# Nanobody edits against the S-fimbrial subunit SfaG

One arginine stands out in this site: it sits on a strand, positively charged, among greasy neighbors. It belongs to the target, SfaG, an S-fimbrial protein subunit from Enterobacteriaceae. The binder is a nanobody, a single antibody domain that meets its target mostly through three loops, CDR1, CDR2 and CDR3. All structures and outcomes on this page are computed; none is measured.

Target sequence, SfaG: MADSPMMKKYALALGLILSNSAMAYNTSDTIQVQVTGQIITAVCEVELDNTVSLGQIARQDLSVPGGNSAPVTFAVKLTNCSPELSKVTIAFSGTPYTADPDFSSAIYANELADGAQDVGLQLLNLDGNALINLANGVNYTMPLIPGSGSKVLSFIARMYTPHGTPTAGDFKSAVTLNFTYE

Starting binder sequence: QVQLQESGGGLVQAGGSLRLSCAASGHTFRIDFVGWFRQAPGKEREFVGAIERKLGLTSYADSVKDRFTISRDNAKNTVYLEMNNLKPEDTAVYYCAATQPAGPDYRYEDEYDYWGQGTQVTVSS

Residues are numbered sequentially along each chain shown, not by an antibody scheme.

The arginine is the target's R158. Around it lie the target's L124, V138 and I156 on strands and L131 on a loop, a largely nonpolar surface. Nearby loops also expose backbone that can accept or donate hydrogen bonds. In the starting design, the binder's E52 forms a salt bridge with R158, F33 and Y106 pack on L131, and K54 hydrogen-bonds to the backbone of G66. Each trial below changes one or two binder residues in the working design, the best one so far.

## 1. L to V at position 55, P to Y at position 104

L55, in CDR2, packs on the target's P71 and I156. P104, in CDR3, packs on V138 and shares a backbone-to-backbone hydrogen bond with N133. The edits shorten the first side chain and put a large aromatic ring at the second.

Together, the two edits are predicted to make binding weaker. The working design stays as it is. V55 keeps both of its contacts, while Y104 keeps the hydrogen bond and adds packing on I132. The contacts show no clear loss, so they do not explain the result, and the edits cannot be separated.

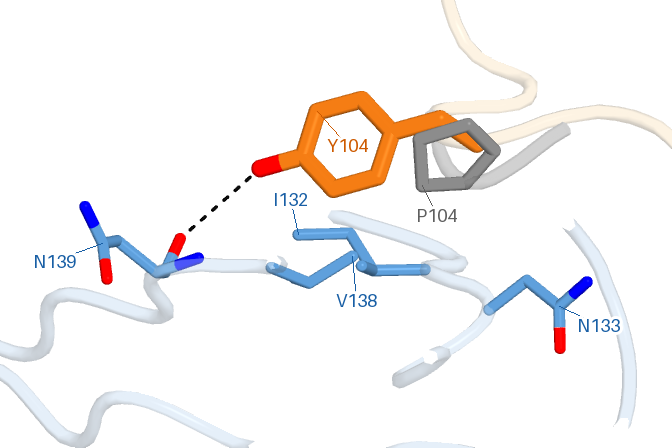
Close-up of P to Y at position 104 with the target's I132, N133, V138 and N139; the old side chain is gray, the new one orange and the target's residues blue. Here and below, any dashes link polar atoms that lie close in one sampled model; the discussion ignores those that don't recur across predictions.

## 2. L to Y at position 57, Y to T at position 106

L57, in CDR2, packs on the target's I156. Y106, in CDR3, packs on L131 and N133 and pairs backbone to backbone with L131.

The interaction made by this double variant is predicted to gain strength over the working design. Both edits carry forward. Y57 now packs on L126 as well as I156. T106 keeps the backbone pairing, and its side chain adds a hydrogen bond to the backbone of L131. Elsewhere, R30 gains a hydrogen bond to the backbone of P162, and D32 trades its hydrogen bond with Y160 for one with Q122. A broad ring at 57 and a small hydroxyl at 106 plausibly both suit their places, but the trial does not divide the credit.

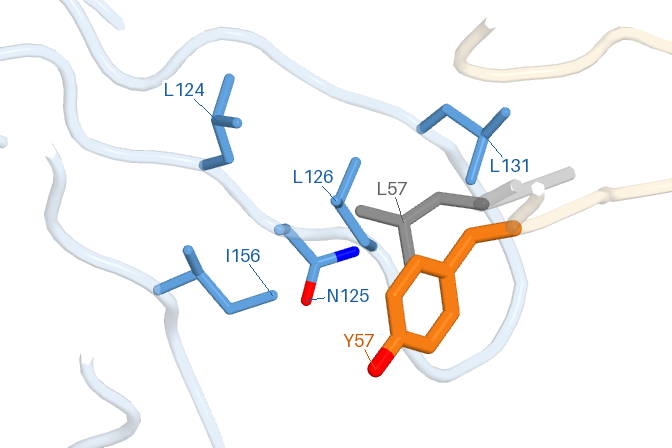
Close-up of L to Y at position 57 with the target's L124, N125, L126, L131 and I156.

## 3. T to P at position 58

T58 sits in CDR2 between two contact residues, Y57 and S59, yet its own touch on the target's L131 is slight.

The change is predicted to hurt binding badly, and the working design stands. P58 has no lasting contact. The larger differences lie in CDR1: R30 loses its hydrogen bond to the backbone of P162, F33 no longer packs on L126, and D32 swings back from Q122 to Y160. Proline stiffens a backbone, so the edit may disturb the loop rather than remove a valuable contact.

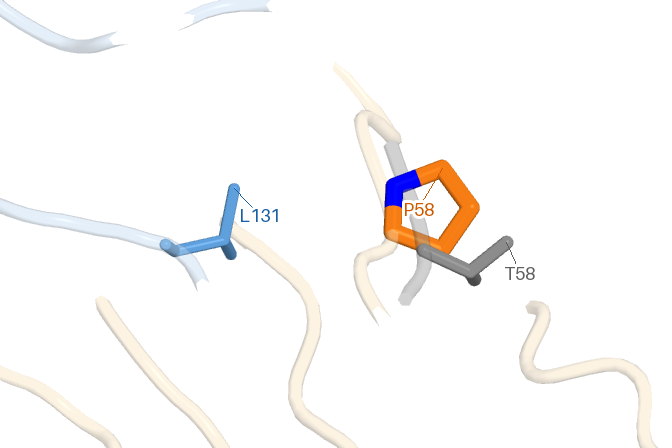
Close-up of T to P at position 58 with the target's L131.

## 4. D to T at position 32, S to G at position 59

D32, in CDR1, hydrogen-bonds to the target's Q122 and forms a salt bridge with R158. S59, in CDR2, hydrogen-bonds to the backbone of N129 and packs on A130 and L131.

Scored against the working design, the double variant's predicted binding is judged far worse. Neither edit is kept. The model does not settle on a reliable placement, so there are no new contacts to read. Threonine has no charge to offer R158 and glycine has no side chain at all; either loss could matter, and the trial does not say which weighs more.

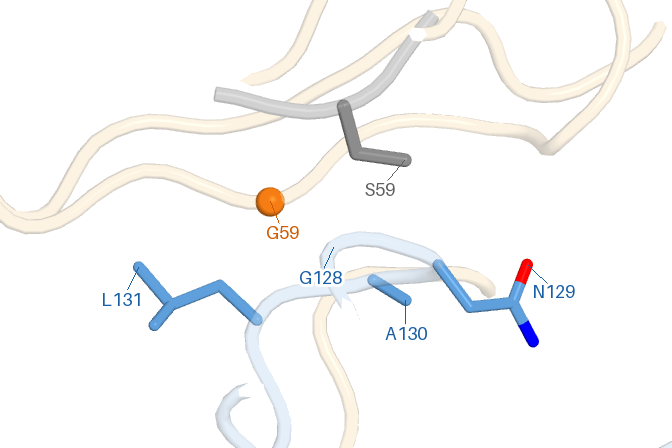
Close-up of S to G at position 59 with the target's G128, N129, A130 and L131.

## 5. L to F at position 55, G to A at position 103

L55 packs on the target's P71. G103, in CDR3, only grazes S105, A106 and N133.

The predicted affinity of this variant, set against the working design, comes out far behind. The working design is retained. F55 spreads over S69, A70 and P71, and A103 still brushes N133. Meanwhile R30 loses its hydrogen bond to the backbone of P162, and F33 and E52 both lose their packing on L126. The larger ring may gain local contact at the expense of the rest of the interface, though the alanine could share the blame.

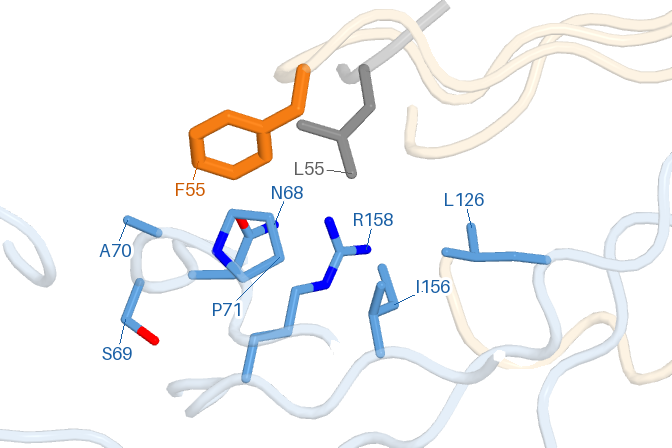
Close-up of L to F at position 55 with the target's N68, S69, A70, P71, L126, I156 and R158.

## 6. F to H at position 33, A to T at position 50

F33, in CDR1, packs on three target leucines: L124, L126 and L131. A50, in CDR2, has a faint touch on L131.

After these edits, the binder is expected to show a large loss in affinity relative to the working design, which remains in place. The variant's pose is too uncertain to yield contacts. Histidine is more polar than phenylalanine and so a poorer match for leucines, a likely part of the problem, but the threonine came with it.

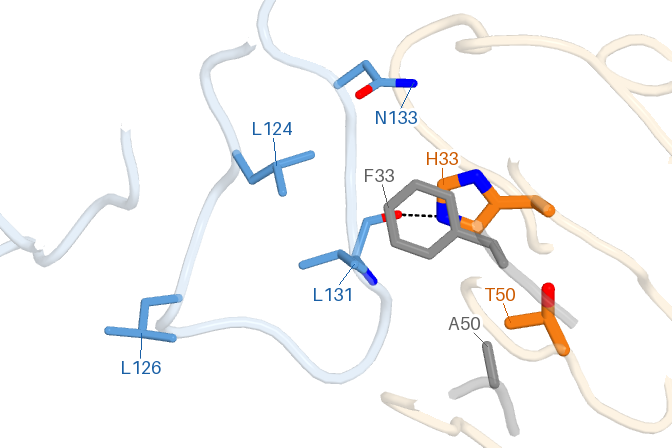
Close-up of F to H at position 33 and A to T at position 50 with the target's L124, L126, L131 and N133.

## 7. Y to F at position 57, S to T at position 59

Y57 packs on the target's L126 and I156. S59 hydrogen-bonds to the backbone of N129 and packs on A130 and L131. Both edits are small: one removes a hydroxyl, the other adds a methyl group.

This pair is predicted to make binding much weaker, and neither edit is adopted. No trustworthy pose comes out of the model. F57 keeps the ring but not the hydroxyl, while T59 keeps a hydroxyl but is bulkier. Y57 had no recorded hydrogen bond to lose, so the cause stays open.

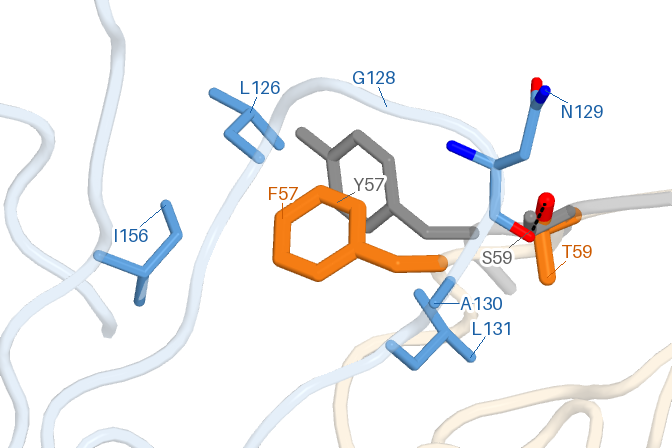
Close-up of Y to F at position 57 and S to T at position 59 with the target's L126, G128, N129, A130, L131 and I156.

## 8. D to F at position 32

D32 hydrogen-bonds to the target's Q122 and pairs its negative charge with R158. The edit replaces that charge with an aromatic ring.

The interaction made by the F32 variant is predicted to lose a great deal of strength against the working design, so D32 stays. The new ring cannot be placed with confidence. The likely reason is charge: phenylalanine can neither form a salt bridge with R158 nor hydrogen-bond through its side chain to Q122.

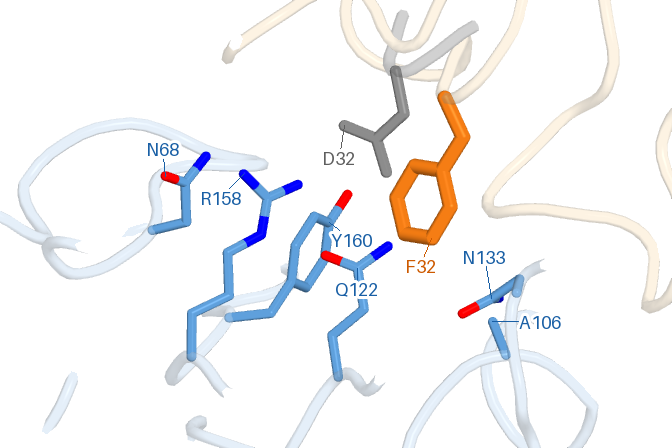
Close-up of D to F at position 32 with the target's N68, A106, Q122, N133, R158 and Y160.

## 9. F to Y at position 33

F33 packs on the target's L124, L126 and L131. Tyrosine keeps the aromatic ring and adds one hydroxyl.

The change is predicted to hurt binding severely, and F33 is kept. The model gives no dependable view of Y33. A plausible reading is that the added polar group sits poorly among leucines.

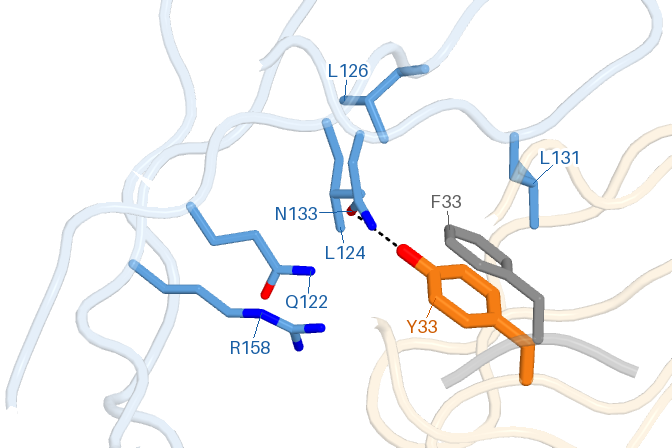
Close-up of F to Y at position 33 with the target's Q122, L124, L126, L131, N133 and R158.

## 10. T to N at position 58

T58 makes just a light contact with the target's L131. Asparagine is also polar, with a longer side chain ending in an amide.

The N58 variant has been scored against the working design, and its predicted binding is judged far worse. T58 remains. The pose is unresolved, and the slight contact of the old residue does not explain so large a drop.

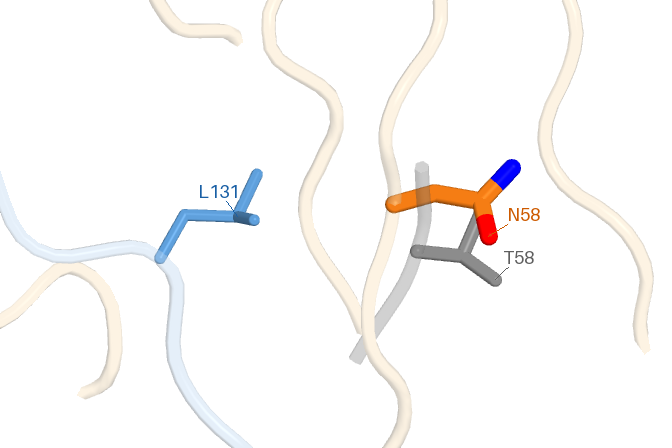
Close-up of T to N at position 58 with the target's L131.

## 11. R to S at position 30

R30, in CDR1, packs on the target's P65 and F103, and its side chain hydrogen-bonds to the backbone of P162. Serine is far shorter and uncharged.

The predicted affinity of the S30 variant, set against the working design, comes out far behind, and R30 is retained. No firm position emerges for the variant. Serine probably lacks the length to cover the same ground.

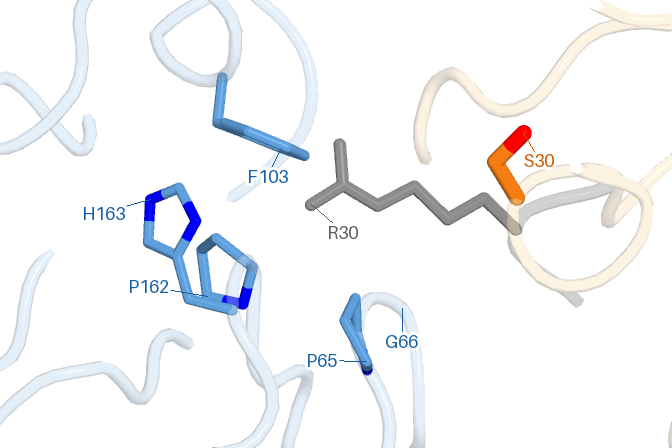
Close-up of R to S at position 30, the variant laid onto the earlier design's pose, with the target's P65, G66, F103, P162 and H163.

## 12. D to T at position 32, T to G at position 58

D32 hydrogen-bonds to the target's Q122 and forms a salt bridge with R158. T58 lightly meets L131.

After both edits, the binder is expected to show a large loss in affinity relative to the working design, which is unchanged. T32 merely skims R158 and Y160, and G58 has no stable contact. K54 gains a hydrogen bond to the backbone of N68, but R30 loses its bond to the backbone of P162, and F33 and E52 lose L126. The missing negative charge opposite R158 is a likely contributor; the share due to G58 is unknown.

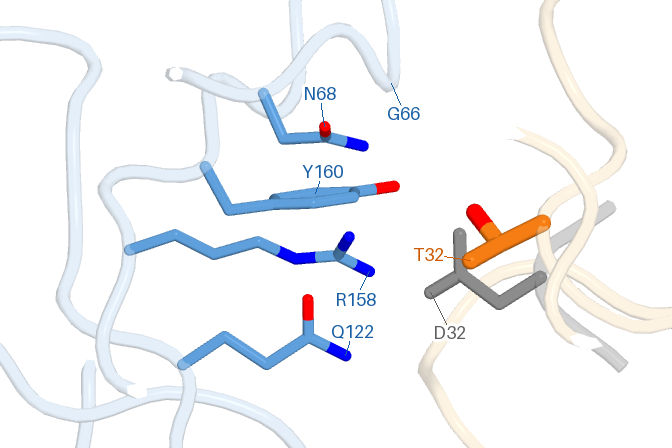
Close-up of D to T at position 32 with the target's G66, N68, Q122, R158 and Y160.

## 13. F to S at position 29

F29, in CDR1, packs on the target's P65. Serine gives up the ring for a small hydroxyl.

This edit is predicted to make binding stronger, and S29 carries forward. Its side chain hydrogen-bonds to the backbone of P65. At this spot, a small polar group that can bond to the target's backbone seems to serve better than a large greasy ring.

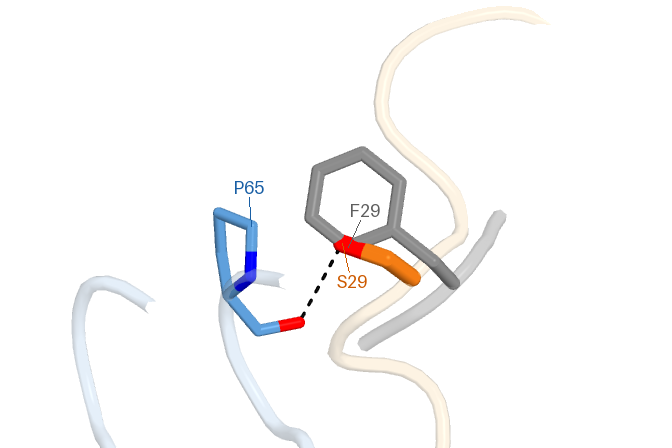
Close-up of F to S at position 29 with the target's P65.

## 14. S to P at position 29, R to Y at position 107

S29 hydrogen-bonds to the backbone of the target's P65. R107, in CDR3, packs on A130.

The interaction made by this double variant is predicted to lose much of its strength against the working design. Both residues are kept. The model is unsure where the new side chains go. Proline has no hydroxyl to replace serine's hydrogen bond, which may contribute, but Y107 changes at the same time.

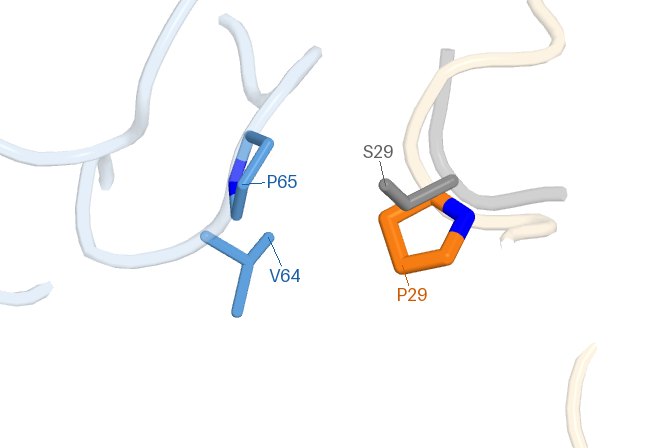
Close-up of S to P at position 29 with the target's V64 and P65.

## 15. I to V at position 51, R to K at position 107

I51, in CDR2, has a marginal contact with the target's L131. R107 packs on A130. Both edits are conservative: valine is slightly smaller, and lysine keeps the positive charge.

The change is predicted to hurt binding heavily, and the working design holds. No settled pose is available to compare. Since the charge at 107 is preserved, its loss cannot be the reason, and the contacts offer no other.

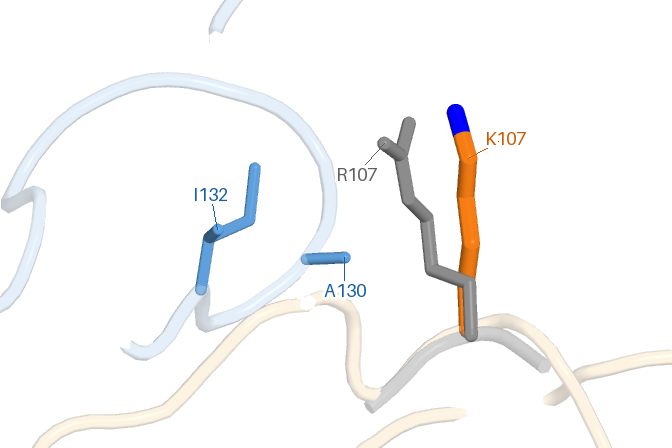
Close-up of R to K at position 107 with the target's A130 and I132.

## 16. T to I at position 106

T106 packs on the target's L131, pairs with it backbone to backbone, and adds a side-chain hydrogen bond to its backbone. Isoleucine is also branched, but wholly nonpolar.

The I106 variant has been scored against the working design, and its predicted binding is judged far worse. T106 stays. The variant lacks a reliable pose. The lost hydroxyl is the likeliest cause, since isoleucine cannot make that side-chain hydrogen bond.

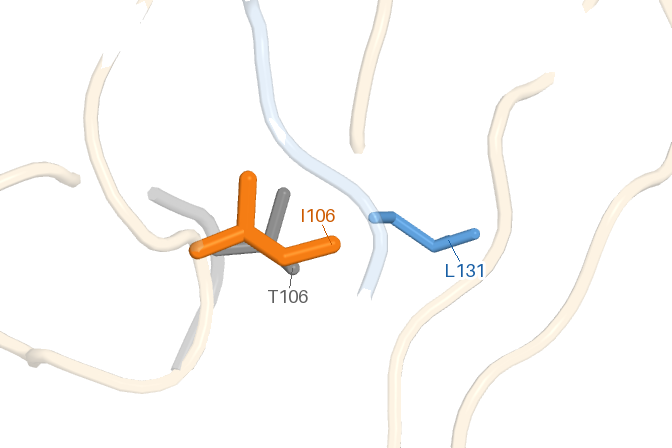
Close-up of T to I at position 106, the variant laid onto the earlier design's pose, with the target's L131.

## 17. S to V at position 29, R to Q at position 107

S29 hydrogen-bonds to the backbone of the target's P65, and R107 packs on A130. Valine is nonpolar; glutamine is polar but uncharged.

The predicted affinity of this variant, set against the working design, comes out far behind, and neither edit is taken up. Its contacts cannot be read with confidence. Valine cannot supply serine's hydrogen bond, a possible factor, though Q107 may matter too.

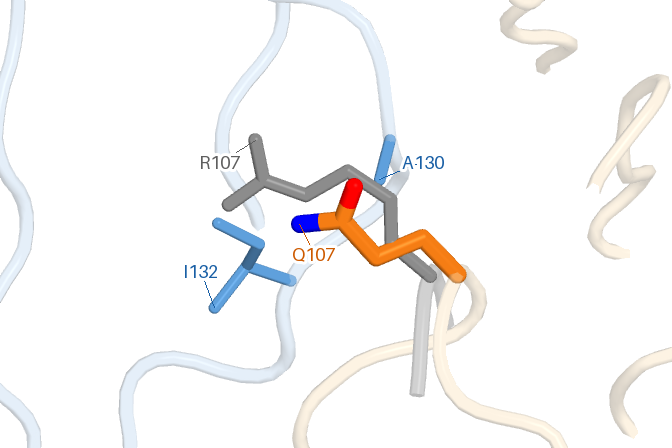
Close-up of R to Q at position 107 with the target's A130 and I132.

## 18. Y to L at position 57

Y57 packs on the target's L126 and I156. The edit restores the leucine of the starting design, now alongside S29 and T106.

After it, the binder is expected to show a large loss in affinity relative to the working design, so Y57 stays. L57 reaches L126 but not I156. F33 and E52 also lose their packing on L126, and K54 loses its hydrogen bond to N68. The smaller, nonaromatic side chain probably covers too little of this surface.

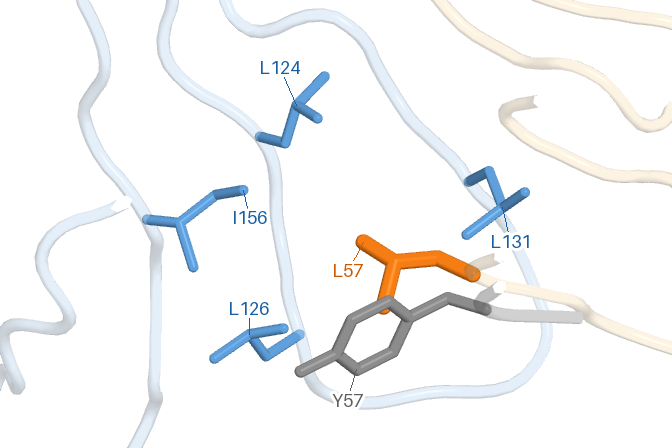
Close-up of Y to L at position 57 with the target's L124, L126, L131 and I156.

## The final design

The best design overall is the one reached in trial 13. It differs from the start at three positions: S29, Y57 and T106. It is predicted to bind far better than the starting design, and its modelled interface is confident.

Final binder sequence: QVQLQESGGGLVQAGGSLRLSCAASGHTSRIDFVGWFRQAPGKEREFVGAIERKLGYTSYADSVKDRFTISRDNAKNTVYLEMNNLKPEDTAVYYCAATQPAGPDTRYEDEYDYWGQGTQVTVSS

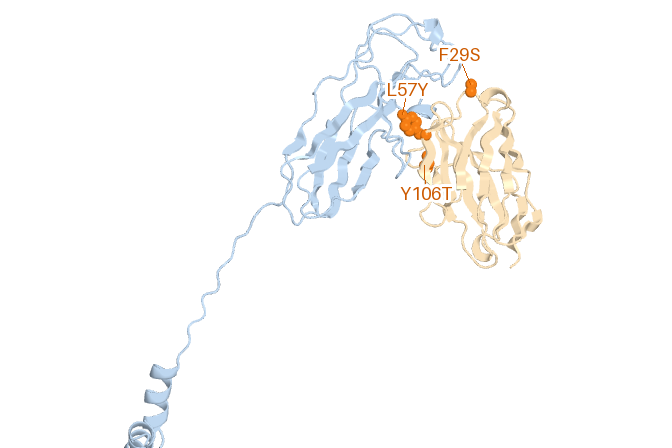
The whole final complex, with the target in pale blue, the binder in pale orange and the side chains that differ from the start as orange spheres.

## What this target wants from a binder

Opposite R158, the predictions favor negative charge. D32 and E52 both form salt bridges with it in the final model. Replacing D32 with phenylalanine alone is predicted to be very costly, and both trials with threonine there fare badly too, though each carried a second edit. E52 was never varied.

Over the leucines, they favor a purely nonpolar ring at 33. Tyrosine alone does badly there, and histidine does so in company. At 57 they favor tyrosine, which spans L126 and I156. Leucine falls well short in the later design, while phenylalanine was tried only with a change at 59, so the value of the hydroxyl is unsettled.

Where the target exposes backbone, small hydroxyl side chains look useful. S29 bonds to the backbone of P65 and is predicted to beat phenylalanine; proline and valine also lose, each with a change at 107. T106 bonds to the backbone of L131, and isoleucine is a poor substitute. R30 reaches the backbone of P162, a role that seems to need a long side chain; serine fares far worse.

Other positions call for caution. T58 barely meets the target, yet proline and asparagine are each predicted to be harmful, and glycine fails alongside another edit, so a faint contact does not mean a free position. L55, S59 and R107 were changed only in pairs, always with a poorer prediction. Keeping them is the safer choice, but their individual worth remains unknown.

Overall, the predictions favor keeping the charges facing R158, the nonpolar ring over the leucines and the small hydroxyls at the loop backbone. They advise against polar groups at 33, greasy replacements at 29 or 106, and the assumption that a mild-looking edit is harmless.